User: The target is carbon monoxide dehydrogenase subunit G: MNLESPKVAVDKSAEDTFNFLSDVKNFEKLMPENISKFEVLDTDKFLFALKGMPEIVLKKKEATPNSKIVLGAAGGKLDFSLTADITEIEPNKSEVKLNFSGEFNAMMAMMIKGPINKFLETLATNMPASV

The starting nanobody is: QWQLVESGGGLVQAGGSLRLSCTASGFTFRLPVMGWYRQTAGNEREWVAFISYGGRTKYADSVKGRFTISRDNAKNTVYLQMNSLKPEDTAVYYCAALADLSGGEIHWGQGTPVTVSS

Here is the predicted structure of the unmutated complex.
Amino acid sequence: MNLESPKVAVDKSAEDTFNFLSDVKNFEKLMPENISKFEVLDTDKFLFALKGMPEIVLKKKEATPNSKIVLGAAGGKLDFSLTADITEIEPNKSEVKLNFSGEFNAMMAMMIKGPINKFLETLATNMPASV
Amino acid sequence: QWQLVESGGGLVQAGGSLRLSCTASGFTFRLPVMGWYRQTAGNEREWVAFISYGGRTKYADSVKGRFTISRDNAKNTVYLQMNSLKPEDTAVYYCAALADLSGGEIHWGQGTPVTVSS
């Protein structure tokens, strides 16, 4: 299963945008209003929960400077990733797209597709005001 | 000790109806999703219909408009009302439950055969 956010323009360089997304504390600023919990667990790891949903732990898995950050599920039985792709448009303007990727059985995939699409959209649309 | 027990399968003529039931027992938490799969000989199990704890439903295109899934949360029971049955609906029908959102593991019943004769 692969789901994408809209592309969003950020009035910051690719480097500044990358540095913002590289600090896991900053993901709290991007979270939807229905978040019930957010907790930084380590320099590369945070926990969050949307209202009515299980807790999820994400850990930075890899990064390509100024262009890509990959967060992966940490612990639990689920295996998925959240990728931020950053493209420099101008020296002080960048574009970001989020991608959610994972393998889920049909029962799980049908249940989570809507909520994840909404989540990706919210993270992306909050980014221009927060970066 | 945790199990899914199906009933209601059998032989029926094309155009007929059957109602399948499945009760879950021996678990310690609510089941966020219950549903039905079916399987013909030599093929993989295919999903038929799912229902969430809150009542949201999903149907395979091949059964839309003919099958109705429902659940009774107090009894931990899921039902499949199968109307306007066709010979191609002939399969073993399996009750399925998603026990845990974080794990995603599907739990299966033993299966109940349904034969639709022309």

Expert: All structures and binding effects here are predictions, not measurements, and may be mistaken.

User: The first trial is p.Phe50Tyr in the binder's CDR2, numbering each chain sequentially. What happens?

Expert: The starting design has no reliable placement on the target, so Phe50 has no known partners. The swap ranks worse. The pose stays uncertain, leaving the added hydroxyl's effect unexplained.

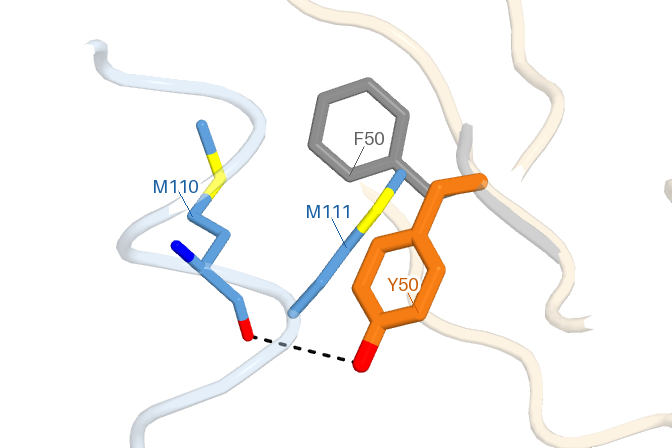
p.Phe50Tyr near target Met110 and Met111, with the old binder overlaid on the new pose, the old side chain gray, the new orange and target residues blue. Dashes in these pictures mark polar contacts in a single prediction; the text goes by what most predictions agree on, which may be fewer bonds.

User: What about p.Leu98Ile + p.Asp100Arg + p.Leu101Arg + p.Ile106Glu in CDR3?

Expert: Computed binding goes down. Two hydrophobic side chains become charged and another charge reverses, but without a dependable pose or separate tests, no single swap takes the blame.

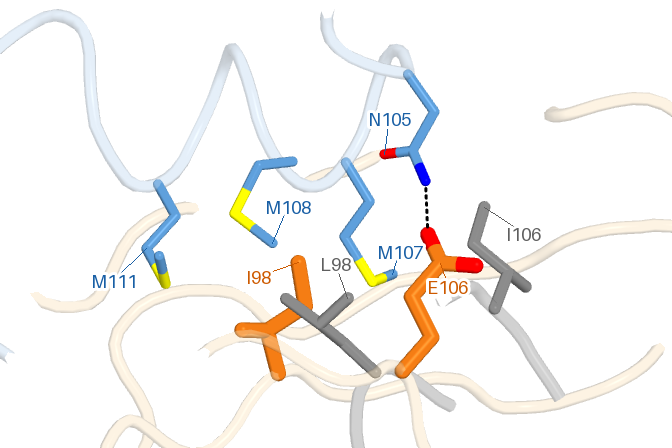
p.Leu98Ile + p.Ile106Glu with target Asn105, Met107, Met108 and Met111.

User: And p.Gly104Leu, in the same loop?

Expert: Predicted affinity falls. Losing glycine may restrict how the loop bends, though there are no trustworthy contacts to consult.

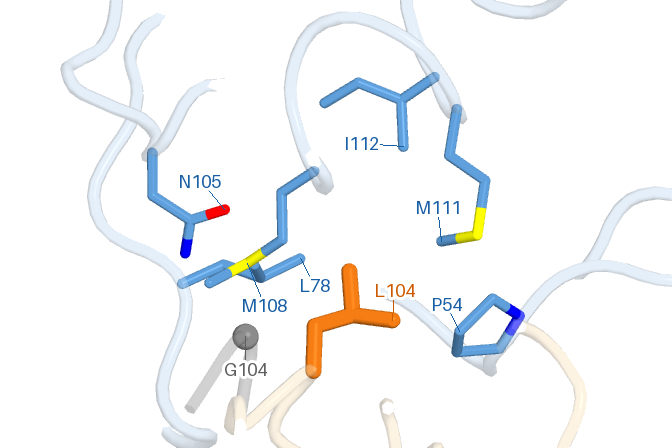
p.Gly104Leu with target residues including Pro54, Asn105 and Met108.

User: How does p.Ala96Arg fare at the base of CDR3?

Expert: It ranks worse. A long, charged side chain may fit poorly in place of a methyl group, but the complex remains unresolved.

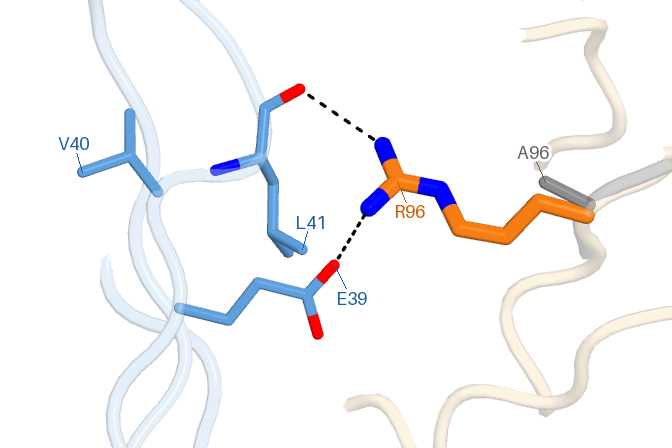
p.Ala96Arg overlaid on the new pose, near target Glu39, Val40 and Leu41.

User: What does p.Leu98Phe do in CDR3?

Expert: Computed binding goes down. The position stays hydrophobic while gaining a rigid ring, and the placement is too uncertain to show why that matters.

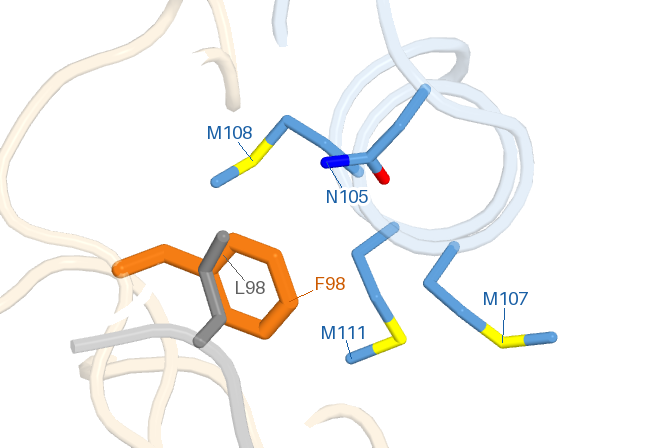
p.Leu98Phe with target Asn105, Met107, Met108 and Met111.

User: And p.Ile106His, further along that loop?

Expert: Predicted affinity falls, again without a settled pose. The position may prefer a hydrophobic side chain to a polar ring.

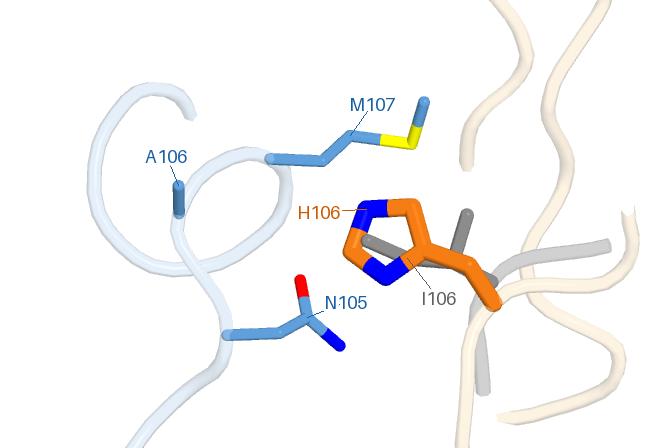
p.Ile106His beside target Asn105, Ala106 and Met107.

User: Back in CDR2, what about p.Phe50His?

Expert: This ranks worse, so the starting sequence remains the working design. Histidine, like tyrosine, adds polarity that may be unwelcome here, although no reliable contacts confirm it.

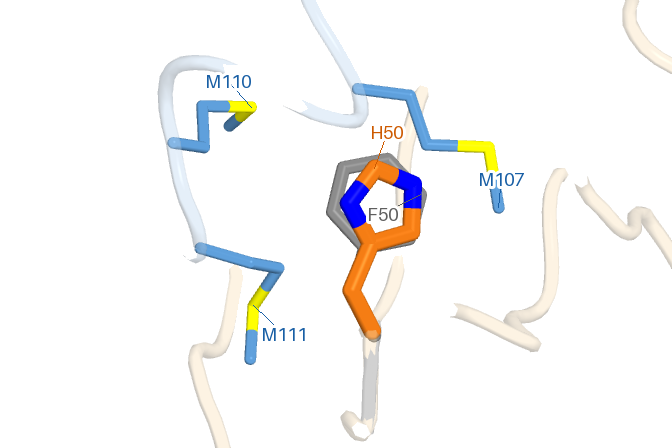
p.Phe50His overlaid on the new pose, with target Met107, Met110 and Met111.

User: What happens with p.Gly103Thr in CDR3?

Expert: Gly103 has no assignable partners beforehand. Predicted affinity rises sharply, and this becomes the working design. The binder now has a credible pose, with its Thr103 against target Lys77. Threonine may supply a small packing surface while its branched side chain steadies the loop.

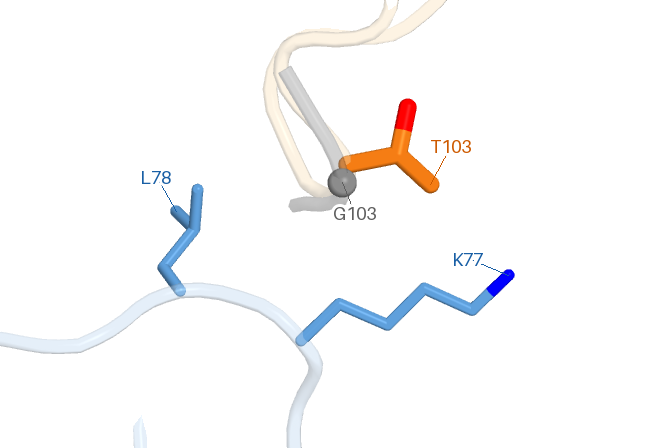
p.Gly103Thr beside target Lys77 and Leu78.

User: How does p.Phe50Leu do on that background?

Expert: Binder Phe50 rests against Ala106, Met107 and Met110 in a helical stretch of the target. The swap ranks better and is kept. Leu50 holds the same partners, while binder Ala96 loses target Met107 and binder Leu101 loses target Met108. The gain may therefore reflect fit: leucine is smaller than phenylalanine, without the polarity of tyrosine or histidine.

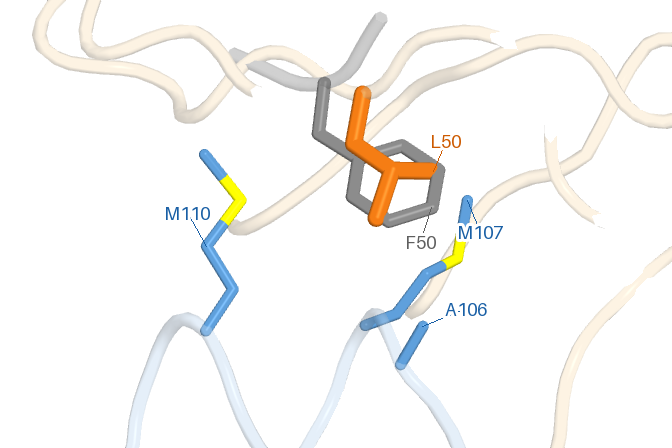
p.Phe50Leu with target Ala106, Met107 and Met110.

User: What about the reversal p.Thr103Gly?

Expert: Binder Thr103 leans on target Lys77. Without it, computed binding goes down steeply. Gly103 makes no lasting contact, and binder Arg56 stops packing against target Met110, although binder Pro32 gains target Met111 and binder Tyr37 and Ala96 gain target Met107. This supports a role for threonine in holding the loop in place, and it stays.

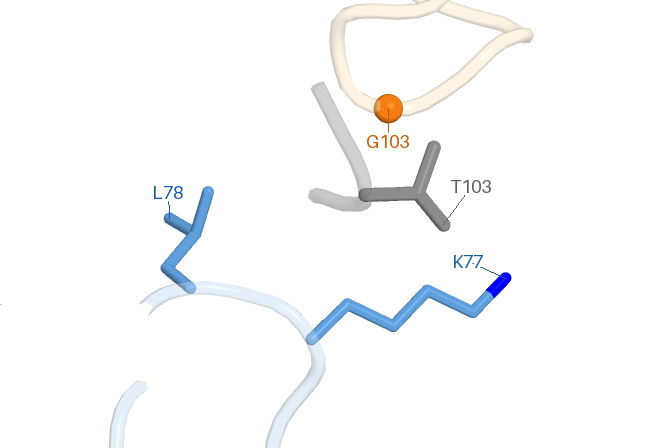
p.Thr103Gly beside target Lys77 and Leu78.

User: And p.Pro32Lys in CDR1?

Expert: Binder Pro32 only grazes target Met111. The variant ranks worse. Lys32 finds no steady partner, plausibly because its charge suits a methionine surface poorly. Elsewhere, binder Tyr37 and Ala96 pick up target Met107 and binder Tyr53 reaches target Met111, while binder Arg56 loses its packing with target Met110.

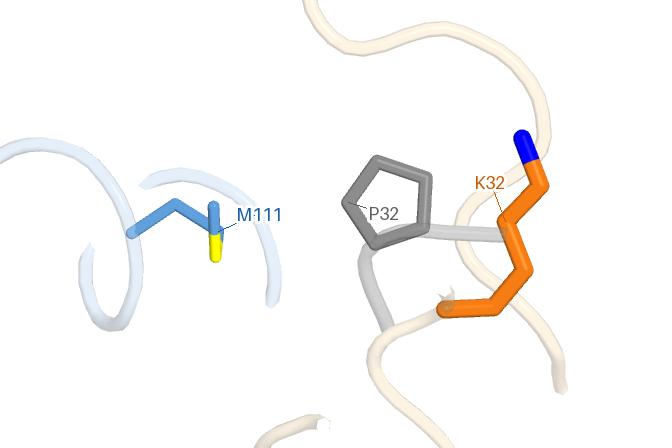
p.Pro32Lys near target Met111.

User: What comes of p.Phe29Ser + p.Pro32Leu + p.Thr57Ile + p.Ala97Val?

Expert: In CDR1, Phe29 has no stable contact and Pro32 brushes target Met111. Thr57 in CDR2 and Ala97 in CDR3 just reach target Met110 and Met107, respectively. Computed binding goes up, and all four swaps enter the working design.

Binder Leu32 now packs against target Met111, while Ser29 stays uninvolved and Ile57 and Val97 remain marginal. Binder Val33, Ala96 and Leu101 also gain target Met110, Met107 and Met108, respectively. Leu32 is a plausible contributor, offering methionine a nonpolar partner where lysine brings a charge, but no variant isolates it.

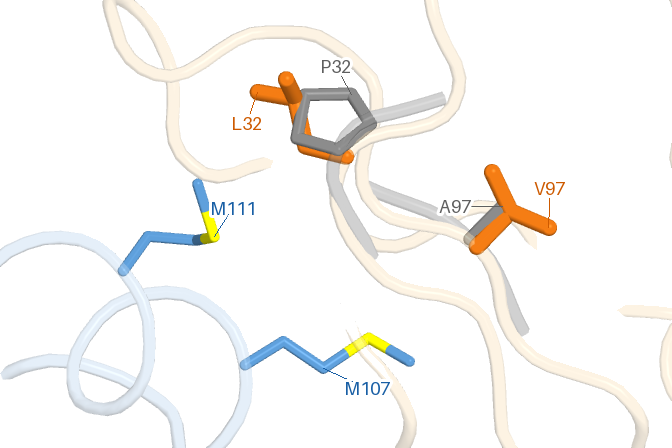
p.Pro32Leu + p.Ala97Val with target Met107 and Met111.

User: How about p.Leu101Trp in CDR3?

Expert: Binder Leu101 nestles among target Pro54, Met108 and Met111. With tryptophan, predicted affinity falls. The ring keeps target Pro54 and Met111 and reaches Met53 and Ile112, but gives up Met108. A broad, flat ring probably matches this spot less well than leucine, despite its longer reach.

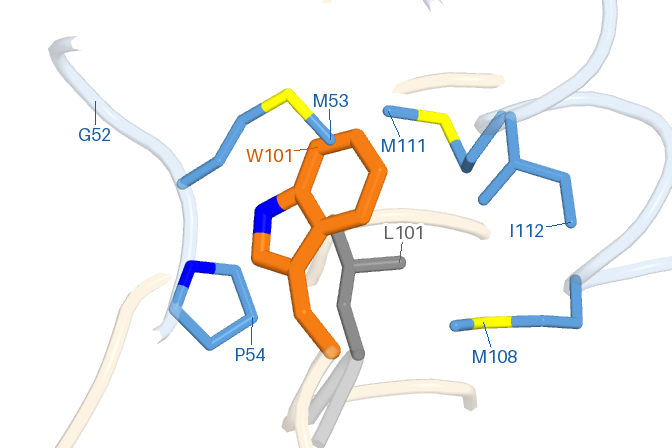
p.Leu101Trp among target Gly52, Met53, Pro54, Met108, Met111 and Ile112.

User: And p.Leu101Asn?

Expert: Starting from the same leucine contacts, this ranks far worse. Asn101 has no steady hold on the target, and neighboring binder Ser102 loses target Pro54. Asparagine is close to leucine in size but polar, which suggests that this patch needs a hydrophobic partner. Leu101 stays.

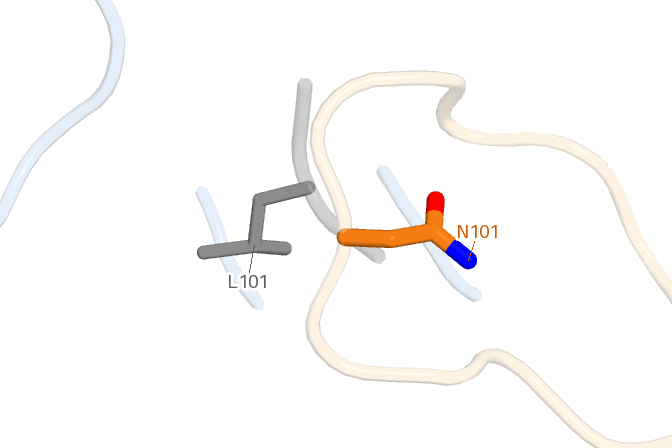
p.Leu101Asn overlaid on the new pose, with no target residue near enough to draw.

User: What does p.Leu50Phe + p.Ile57Thr + p.Leu98Ile + p.Leu101Asp do?

Expert: Binder Leu50 contacts target Ala106, Met107 and Met110, and Ile57 skims target Met110. In CDR3, Leu98 lies against target Met107 and Met108, and Leu101 against target Pro54, Met108 and Met111. Predicted affinity falls a long way.

Binder Asp101 and Thr57 make no stable contact, Ile98 keeps the same partners, and Phe50 trades target Ala106 for Met111. The surroundings shift too: binder Leu32 moves from target Met111 to Pro54, framework Trp47 moves from target Ala106 to Met110, binder Val33 loses target Met110, and binder Arg56 gains a hydrogen bond to the backbone of target Met111. A charge at position 101 is a likely cost, given the asparagine result, but the swaps cannot be separated here.

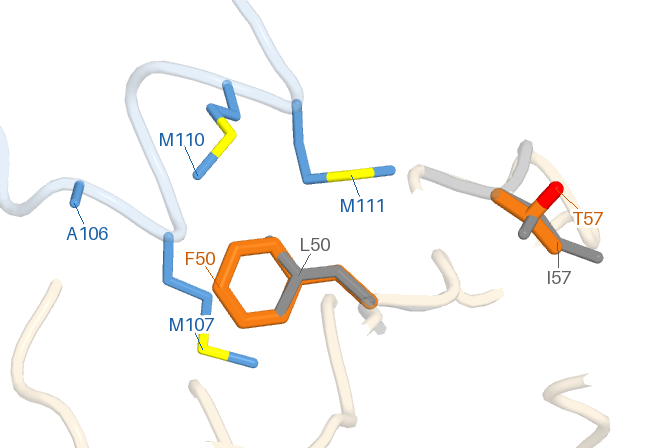
p.Leu50Phe + p.Ile57Thr overlaid on the new pose, with target Ala106, Met107, Met110 and Met111.

User: And p.Leu32Val + p.Leu50Val + p.Ser52Arg + p.Val97Ile?

Expert: Binder Leu32 sits on target Met111, and Leu50 spans target Ala106, Met107 and Met110. Ser52 in CDR2 lightly touches target Met110 and Met111, as binder Val97 does target Met107. Computed binding goes down by a wide margin, leaving the working design unchanged.

Binder Val50 retains only target Met110, which Arg52 also packs against. Val32 keeps target Met111, and Ile97 stays peripheral. Valine may be too short at position 50, though the new charge or the other swaps could also contribute.

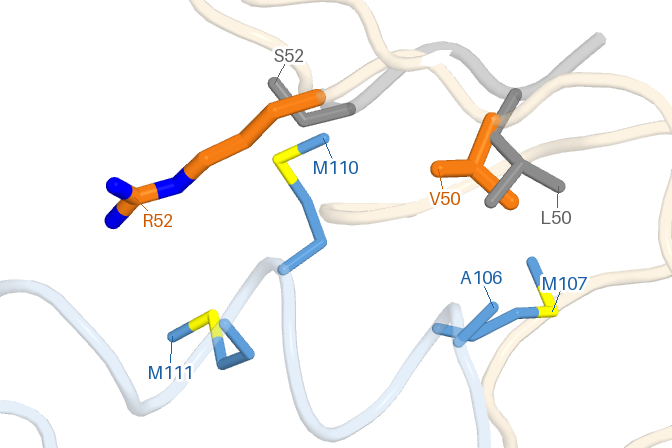
p.Leu50Val + p.Ser52Arg with target Ala106, Met107, Met110 and Met111.

User: Which design is best overall?

Expert: The one carrying p.Phe29Ser + p.Pro32Leu + p.Phe50Leu + p.Thr57Ile + p.Ala97Val + p.Gly103Thr. It ranks far better than the start and has a confidently predicted interface.

Its sequence is: QWQLVESGGGLVQAGGSLRLSCTASGFTSRLLVMGWYRQTAGNEREWVALISYGGRIKYADSVKGRFTISRDNAKNTVYLQMNSLKPEDTAVYYCAVLADLSTGEIHWGQGTPVTVSS

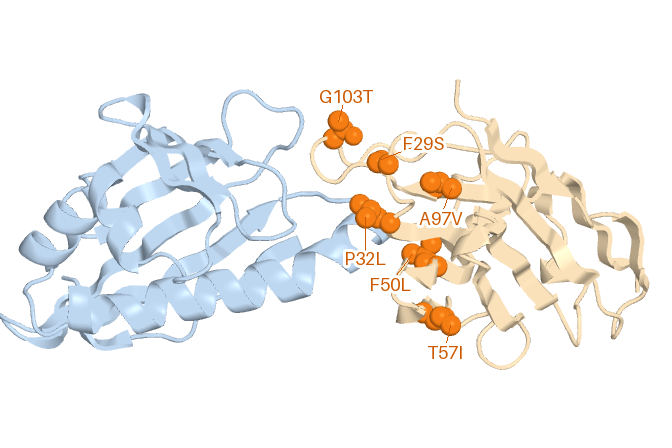
The whole final complex, with the target pale blue, the binder pale orange and side chains that differ from the start as orange spheres.

User: What does this target want from a binder?

Expert: The predictions favor medium-sized hydrophobic side chains over the target's methionine-rich helical surface. Binder Leu50 covers target Ala106, Met107 and Met110, while binder Leu101 bridges target Pro54, Met108 and Met111. Threonine at binder position 103, against target Lys77, is strongly preferred to glycine. Single swaps support all three choices.

In the modelled complex, binder Leu32, Val33, Trp47, Ala96, Leu98 and Ile106 extend the nonpolar cover, and Ser102 meets target Pro54. Hydrogen bonds join binder Arg56 to the backbone of target Met110, and the backbone of binder Gly104 to target Asn105.

The predictions disfavor a polar or oversized residue at binder position 101, aromatic rings and possibly valine at 50, and lysine at 32. With less structural support, they also argue against arginine at 96, phenylalanine at 98, leucine at 104 and histidine at 106.